Scientist: The target is a PaaI family thioesterase from Nocardia, possibly a single domain of it: METVDEQQERRRRWFREHWERNVAFNAFAGLVIDQWDDMAVAMRLPYRKELSAHDGIFHGGVVAAVIDTCASGAVMAGHDFVKGSRLTTISLSVQYFSVAPGEDLRAVGTCLRRGRSVHFAEARIYGWESGKLVASGQVAVNIAGERPGLEPITATDSSAGSRFR

The starting binder is a nanobody, numbered sequentially rather than by an antibody scheme: QVQLQESGGGLVQPGGSLRLSCSASGSIANIDIIGWYRQALGKQRELVANILLGISTIYIDSVKGRFTISRDNAKNMVYLQMNSLKPEDTAVYFCNANVVTLGSGFKEYDYWGQGTQVTVSS

Computed backbone of the complex, before any changes:
Amino acid sequence: METVDEQQERRRRWFREHWERNVAFNAFAGLVIDQWDDMAVAMRLPYRKELSAHDGIFHGGVVAAVIDTCASGAVMAGHDFVKGSRLTTISLSVQYFSVAPGEDLRAVGTCLRRGRSVHFAEARIYGWESGKLVASGQVAVNIAGERPGLEPITATDSSAGSRFR
Amino acid sequence: QVQLQESGGGLVQPGGSLRLSCSASGSIANIDIIGWYRQALGKQRELVANILLGISTIYIDSVKGRFTISRDNAKNMVYLQMNSLKPEDTAVYFCNANVVTLGSGFKEYDYWGQGTQVTVSS
Repeated sequence: METVDEQQERRRRWFREHWERNVAFNAFAGLVIDQWDDMAVAMRLPYRKELSAHDGIFHGGVVAAVIDTCASGAVMAGHDFVKGSRLTTISLSVQYFSVAPGEDLRAVGTCLRRGRSVHFAEARIYGWESGKLVASGQVAVNIAGERPGLEPITATDSSAGSRFR
Repeated sequence: QVQLQESGGGLVQPGGSLRLSCSASGSIANIDIIGWYRQALGKQRELVANILLGISTIYIDSVKGRFTISRDNAKNMVYLQMNSLKPEDTAVYFCNANVVTLGSGFKEYDYWGQGTQVTVSS
């Protein structure tokens, strides 16, 4: 029988794999997670022509999608799953600063504020080699309810005879 | 304005270790990206490792597990510990800092040291 802490850790590992392999856009785009913890989520997006707007330049919509998934991932990577597991994006804002032609992208997301059900995070996108700041953005997400296929955290998942409270 | 000075290069046998240091003339606590590039003779300068926002590090694949980047904000120092050195690591190593300001407009500044030679040969 898993403790509450073991249940939390299992969900954190599950969501890391889910973000990389089972979110359809992330898998299609070829996103690679380099870091997934309560400090940050870091991702690499390899350049592909199919993700571009013009030769060597990622489509602005793709950049926005990376900000969304990286920032919301930063919420999930350190999330308290007692509060639920079904995440939806409420809002996304993006500021574009420059381009990094011919480069893979590096994204780093951090959680700004954790609420009861609404959480806030940001992400910044850089050129992988150059370190040029391409874009930054902020998201608000809602986490409530349970994602299909996951059970709620149970406070009584300790072994029989454990002290309650 | 940031000025960067590398030290710690030298000649070492394969399998040996070196520690590179980068001294900065100003606080590195607010530098967006600080790290190391290298340039081998006849080749383009390539990323080796850097620290983004003090929270995320990356390494190129050929140095993962062998090199460790770190920083000391109080001393304004960045280090590259290089272990298990190979002849392919022979290059001039450059410290690099990227600073972004968003005050009265977006500005990005790129600072380079003069480089320190690392030579790995039997």

Where does it sit?

Colleague: On a strand surface that includes target R106, V108, R124 and Y126, and on neighbouring loops carrying F97 and the stretch from W128 to L133. All structures and binding effects here come from modelling and assessing interfaces computationally, not from measurement. Each variant is compared with the baseline, the best design up to that point.

Scientist: What does L102D do in CDR3?

Colleague: Computed binding goes down. The leucine rests against target F97, while the aspartate variant cannot be placed reliably on the target. A charged carboxylate is probably a poor neighbour for that nonpolar ring.

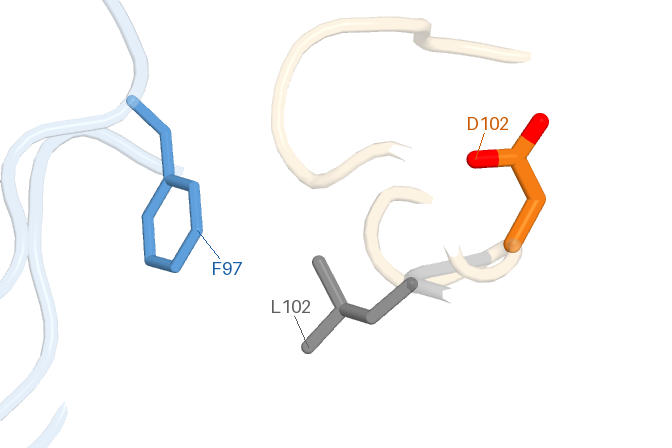
L102D beside target F97, overlaid on the baseline pose, with the old side chain gray, the new one orange and target residues blue. Dashes in these pictures mark polar contacts in a single prediction; the text counts only contacts that most of the models share.

Scientist: And L52F with S56D, both in CDR2?

Colleague: The pair is predicted to bind worse. Binder L52 lies against target R106, V108 and Y126, and S56 hydrogen-bonds to R106 through both backbone and side chain. The variant has no dependable pose, and the two replacements' effects cannot be separated.

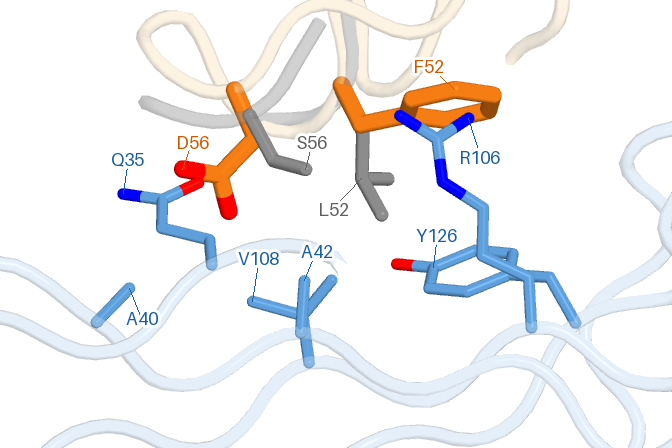
L52F and S56D overlaid on the baseline pose, near target Q35, R106, V108 and Y126.

Scientist: How about N50L in CDR2 together with L102I?

Colleague: That variant underperforms in silico. Leucine cannot make the hydrogen bond from binder N50 to target R106, and isoleucine moves the branch point of the side chain facing target F97. Either could matter, but the modelled placement is too uncertain to tell.

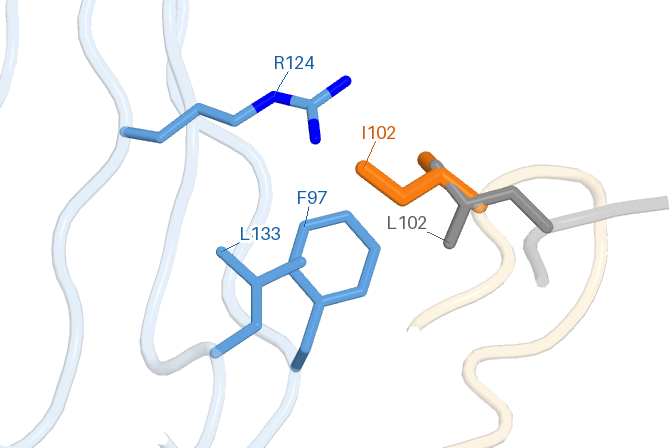
L102I overlaid on the baseline pose, with target F97, R124 and L133.

Scientist: What happens with N98D in CDR3?

Colleague: It is predicted to be deleterious. The asparagine only grazes target S130 and G131, yet with aspartate no clear binding arrangement emerges. Perhaps a negative charge that cannot donate hydrogen bonds sits badly near that loop's backbone carbonyls.

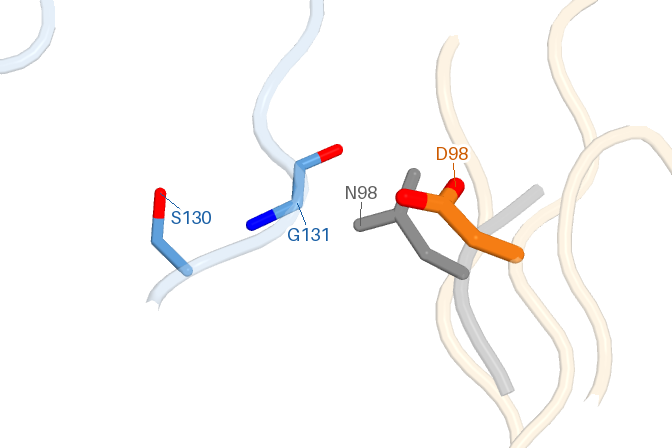
N98D with target S130 and G131.

Scientist: And L53F in CDR2 combined with F106Y in CDR3?

Colleague: Computed binding falls. Binder L53 brushes target R124 and Y126, while binder F106 nestles against target F97 and L133. One replacement adds bulk and the other adds a hydroxyl at a nonpolar patch, but without a trustworthy pose neither can be singled out.

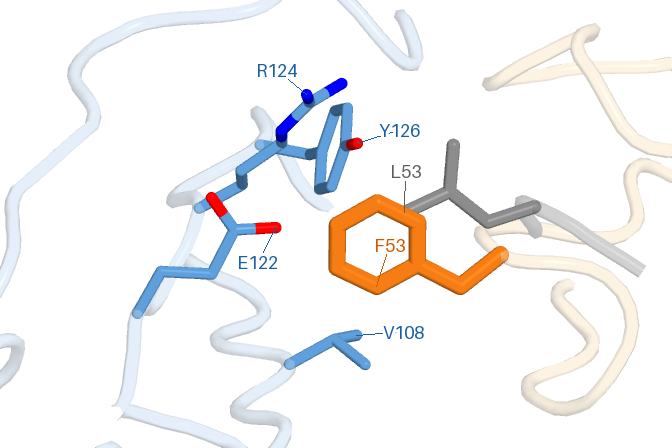
L53F with target V108, E122, R124 and Y126.

Scientist: What about E108Q in CDR3?

Colleague: It is predicted to bind far better and becomes the baseline. The glutamate lies along target K132 and hydrogen-bonds to the backbone of L133. Glutamine keeps both contacts and also bonds to the backbone of target G131, while binder framework residue L47 gains a backbone hydrogen bond to target E129. The likely reason is that an amide can donate as well as accept hydrogen bonds, which suits exposed backbone. A nearby lysine does not automatically call for an acid.

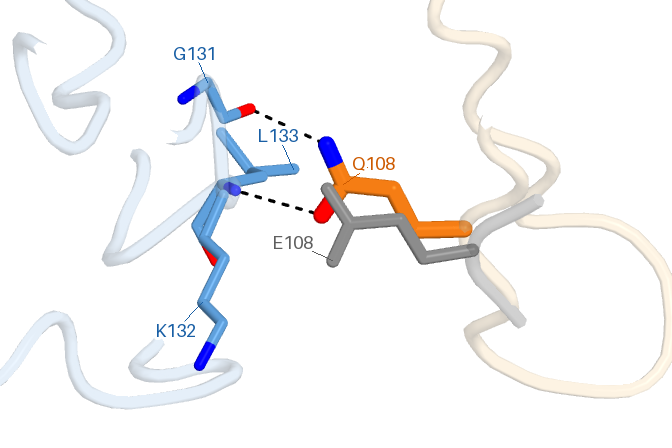
E108Q with target G131, K132 and L133.

Scientist: How does L52F fare with I58L, also in CDR2?

Colleague: This pair outperforms in silico, and both replacements are carried forward. Binder F52 covers target R106, V108 and Y126 as the leucine does, and L58 takes over the isoleucine's contact with target R106 and W128.

The hydrogen bonds around them rearrange. Binder S56 gains one to target Q35, and the T57 backbone gains one to target R106. Lost are those from binder N50 and the S56 backbone to R106, and from binder D32 to target Y126. A snugger nonpolar fit is plausible, though neither replacement can take the credit alone. Since phenylalanine can be accommodated at 52, suspicion for the earlier pairing shifts toward S56D.

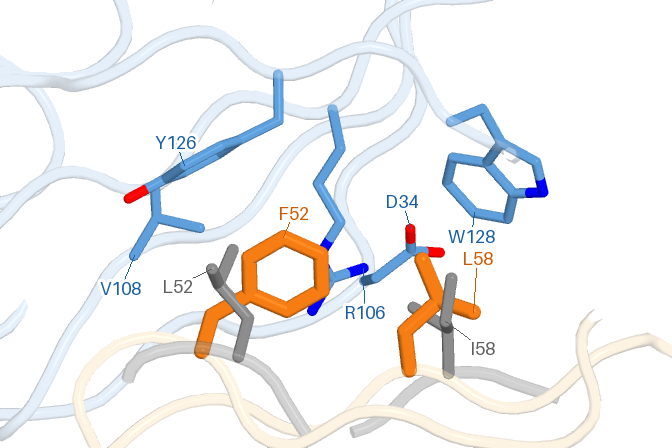
L52F and I58L with target R106, V108, Y126 and W128.

Scientist: What does F106V do?

Colleague: Computed binding drops. The binder's phenylalanine spans target F97 and L133, whereas valine reaches only F97, and binder L102 loses its own contact with F97. Valine seems too small to fill this nonpolar patch.

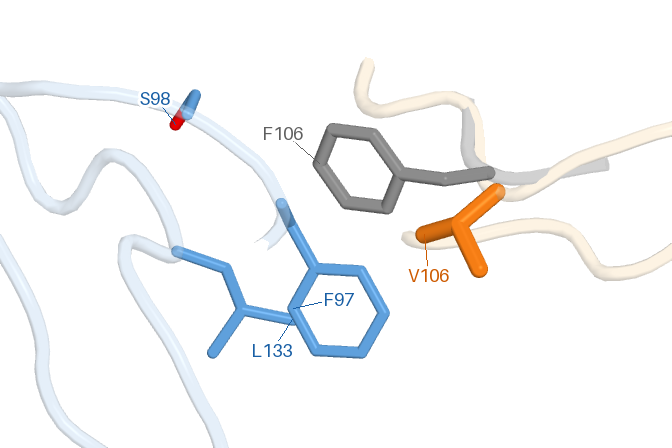
F106V with target F97, S98 and L133.

Scientist: And T57Y in CDR2?

Colleague: It is predicted to be neutral, so the threonine stays. Both residues hydrogen-bond to target R106 through their backbone, which probably explains why such a different side chain matters so little.

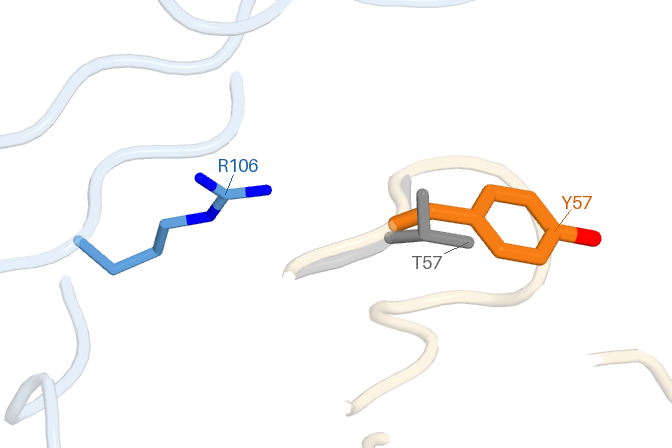
T57Y with target R106.

Scientist: What about V100L in CDR3?

Colleague: Computed binding is about the same, and the baseline keeps valine. In this baseline the valine only skims target L133. Leucine makes fuller contact, but binder L102 comes away from target F97, so the gain and loss may cancel.

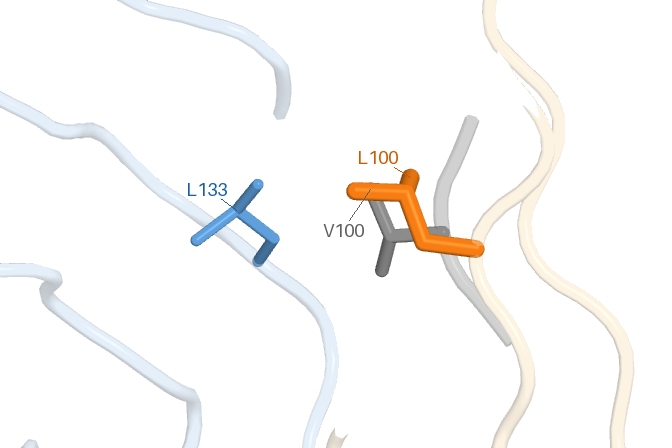
V100L with target L133.

Scientist: And S56K together with V100L?

Colleague: That variant is predicted to bind far worse, and its position on the target is unresolved. Because V100L alone is neutral on the same baseline, S56K is the likely cause. The serine hydrogen-bonds to target Q35 and R106 while tucked against V108. A long, positive lysine probably crowds that spot and is repelled by the arginine.

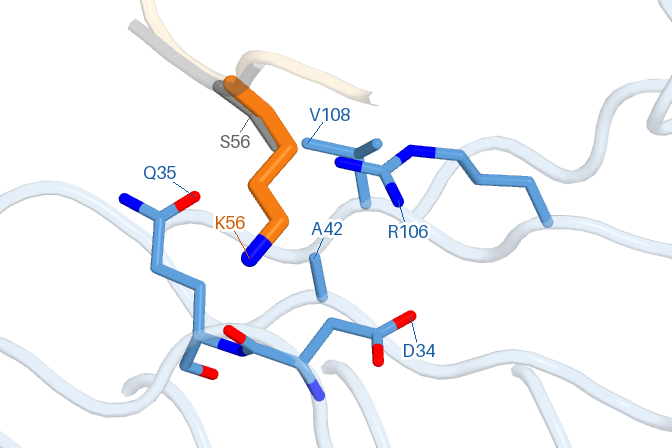
S56K overlaid on the baseline pose, near target Q35, R106 and V108.

Scientist: How about D32R in CDR1 with L58F?

Colleague: Computed binding goes down sharply, and no credible pose remains. Binder D32 forms a salt bridge with target R124, so arginine would turn an attraction into a repulsion. Phenylalanine also adds bulk where L58 meets target R106 and W128. The charge reversal is a natural suspect, but it is not tested alone.

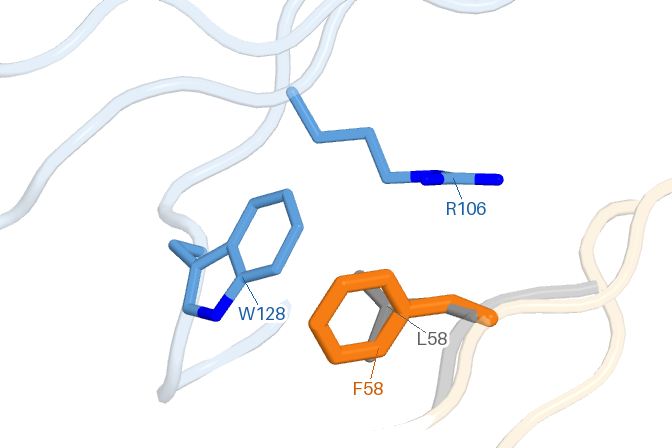
L58F overlaid on the baseline pose, with target R106 and W128.

Scientist: What happens with N98K?

Colleague: It is predicted to be beneficial and joins the baseline. Where asparagine makes only glancing contact, lysine hydrogen-bonds to the backbone of target S130 and lies across G131. Binder framework residue Y37 also gains a bond to the S130 backbone, and binder D32 now touches and hydrogen-bonds to target Y126. Taken with the aspartate result, this suggests the loop prefers a hydrogen-bond donor long enough to reach it.

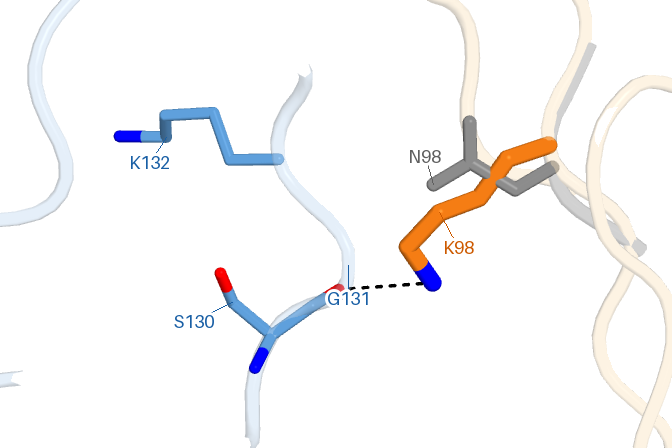
N98K with target S130, G131 and K132.

Scientist: And L58D?

Colleague: It underperforms in silico. Aspartate keeps the leucine's contacts with target R106 and W128 and even forms a salt bridge with R106, but it also comes close to the negative charge of target D34. That repulsion, with the cost of stripping water from a charged group, may outweigh the bridge.

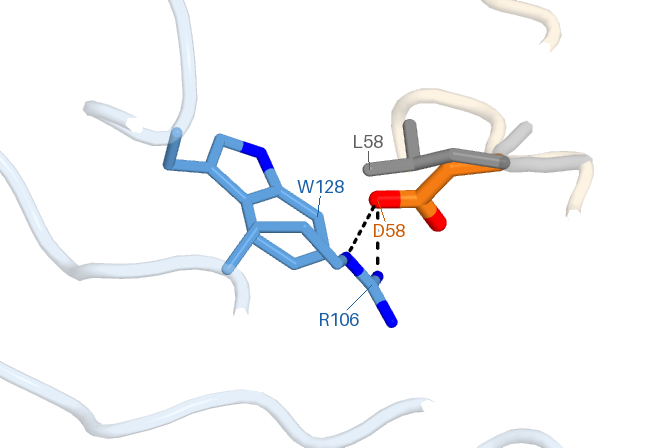
L58D with target R106 and W128.

Scientist: What does Q108N do?

Colleague: The variant is predicted to bind worse. Glutamine bonds to the backbone of target G131 and L133 and lies along K132, while asparagine holds no lasting contact. Binder D32 also loses its contacts with target Y126, and binder Y37 its bond to target S130. The same amide, one carbon shorter, apparently cannot reach the loop.

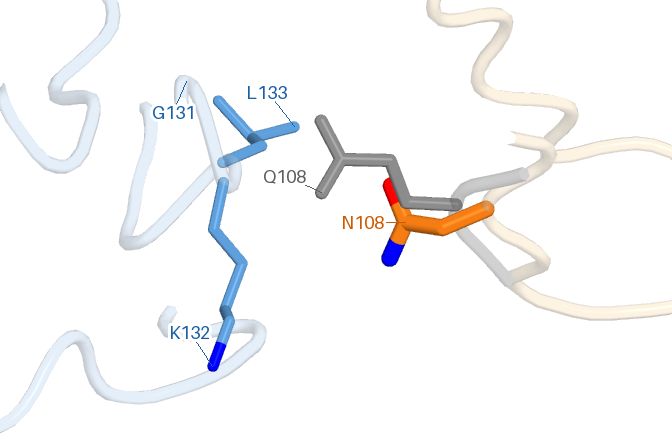
Q108N with target G131, K132 and L133.

Scientist: How about V100T?

Colleague: Computed binding hardly moves, so valine remains. In this baseline valine sits against target L133, which threonine only grazes, and binder D32 loses its contacts with target Y126. Neither loss appears costly here. With leucine also neutral, position 100 looks tolerant.

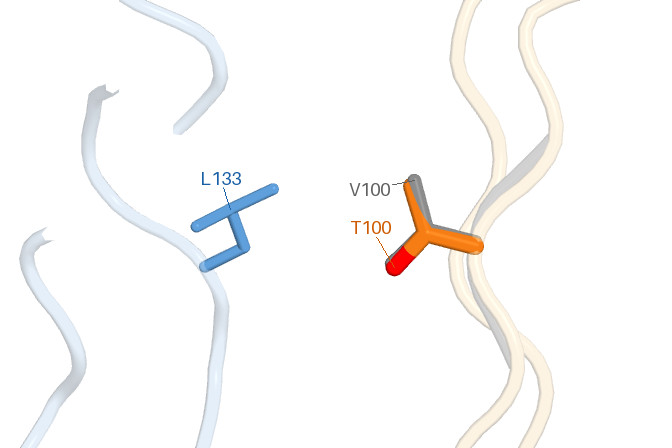
V100T with target L133.

Scientist: And L58K?

Colleague: It is predicted to be deleterious. Like leucine, lysine lies against target R106 and W128, and it adds a hydrogen bond to the W128 backbone, so the contacts alone do not explain the drop. A positive charge beside R106 may be the cost. Since aspartate also underperforms, the position seems to prefer an uncharged side chain.

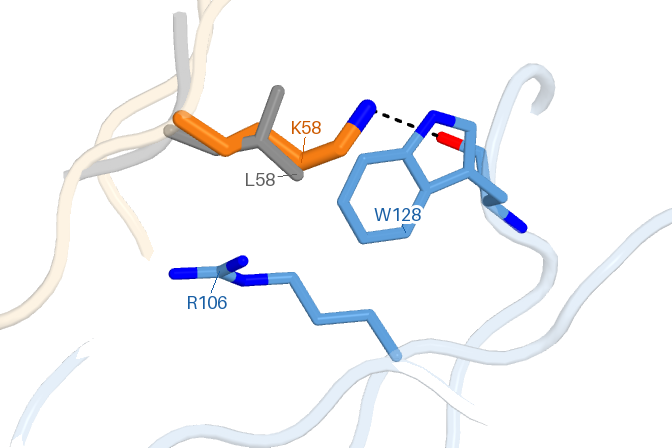
L58K with target R106 and W128.

Scientist: Which design comes out best overall?

Colleague: The one carrying L52F, I58L, N98K and E108Q, which has a confidently modelled interface and is predicted to bind far better than the start: QVQLQESGGGLVQPGGSLRLSCSASGSIANIDIIGWYRQALGKQRELVANIFLGISTLYIDSVKGRFTISRDNAKNMVYLQMNSLKPEDTAVYFCNAKVVTLGSGFKQYDYWGQGTQVTVSS

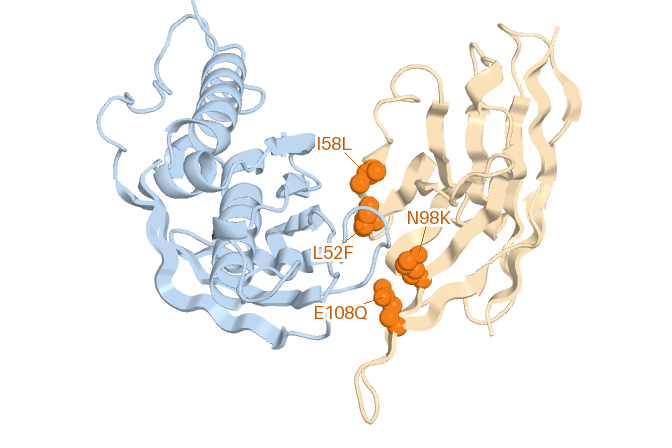
The final complex, with the target pale blue, the binder pale orange and the side chains that differ from the start as orange spheres.

Scientist: So what does this target want from a binder?

Colleague: The predictions favor long hydrogen-bond donors facing the backbone of the target loop from S130 to L133. The clearest evidence is for glutamine at binder position 108 and lysine at 98, with framework Y37 and L47 bonding to the same loop.

On the strands, they favor binder F52 and L58 as a pair, covering target R106, V108, Y126 and W128. The best design also keeps a small polar serine at 56 and an aspartate at 32 opposite target R124, though the evidence for those comes from paired replacements. Binder position 106 appears to need a large nonpolar side chain spanning target F97 and L133, while 57 and 100 tolerate the replacements tried.

The predictions argue against acids at binder positions 98, 102 and 108, either charge at 58 and probably at 56, and shorter side chains at 106 or 108. An added salt bridge or hydrogen bond does not guarantee better computed binding when it brings a charge next to a like one.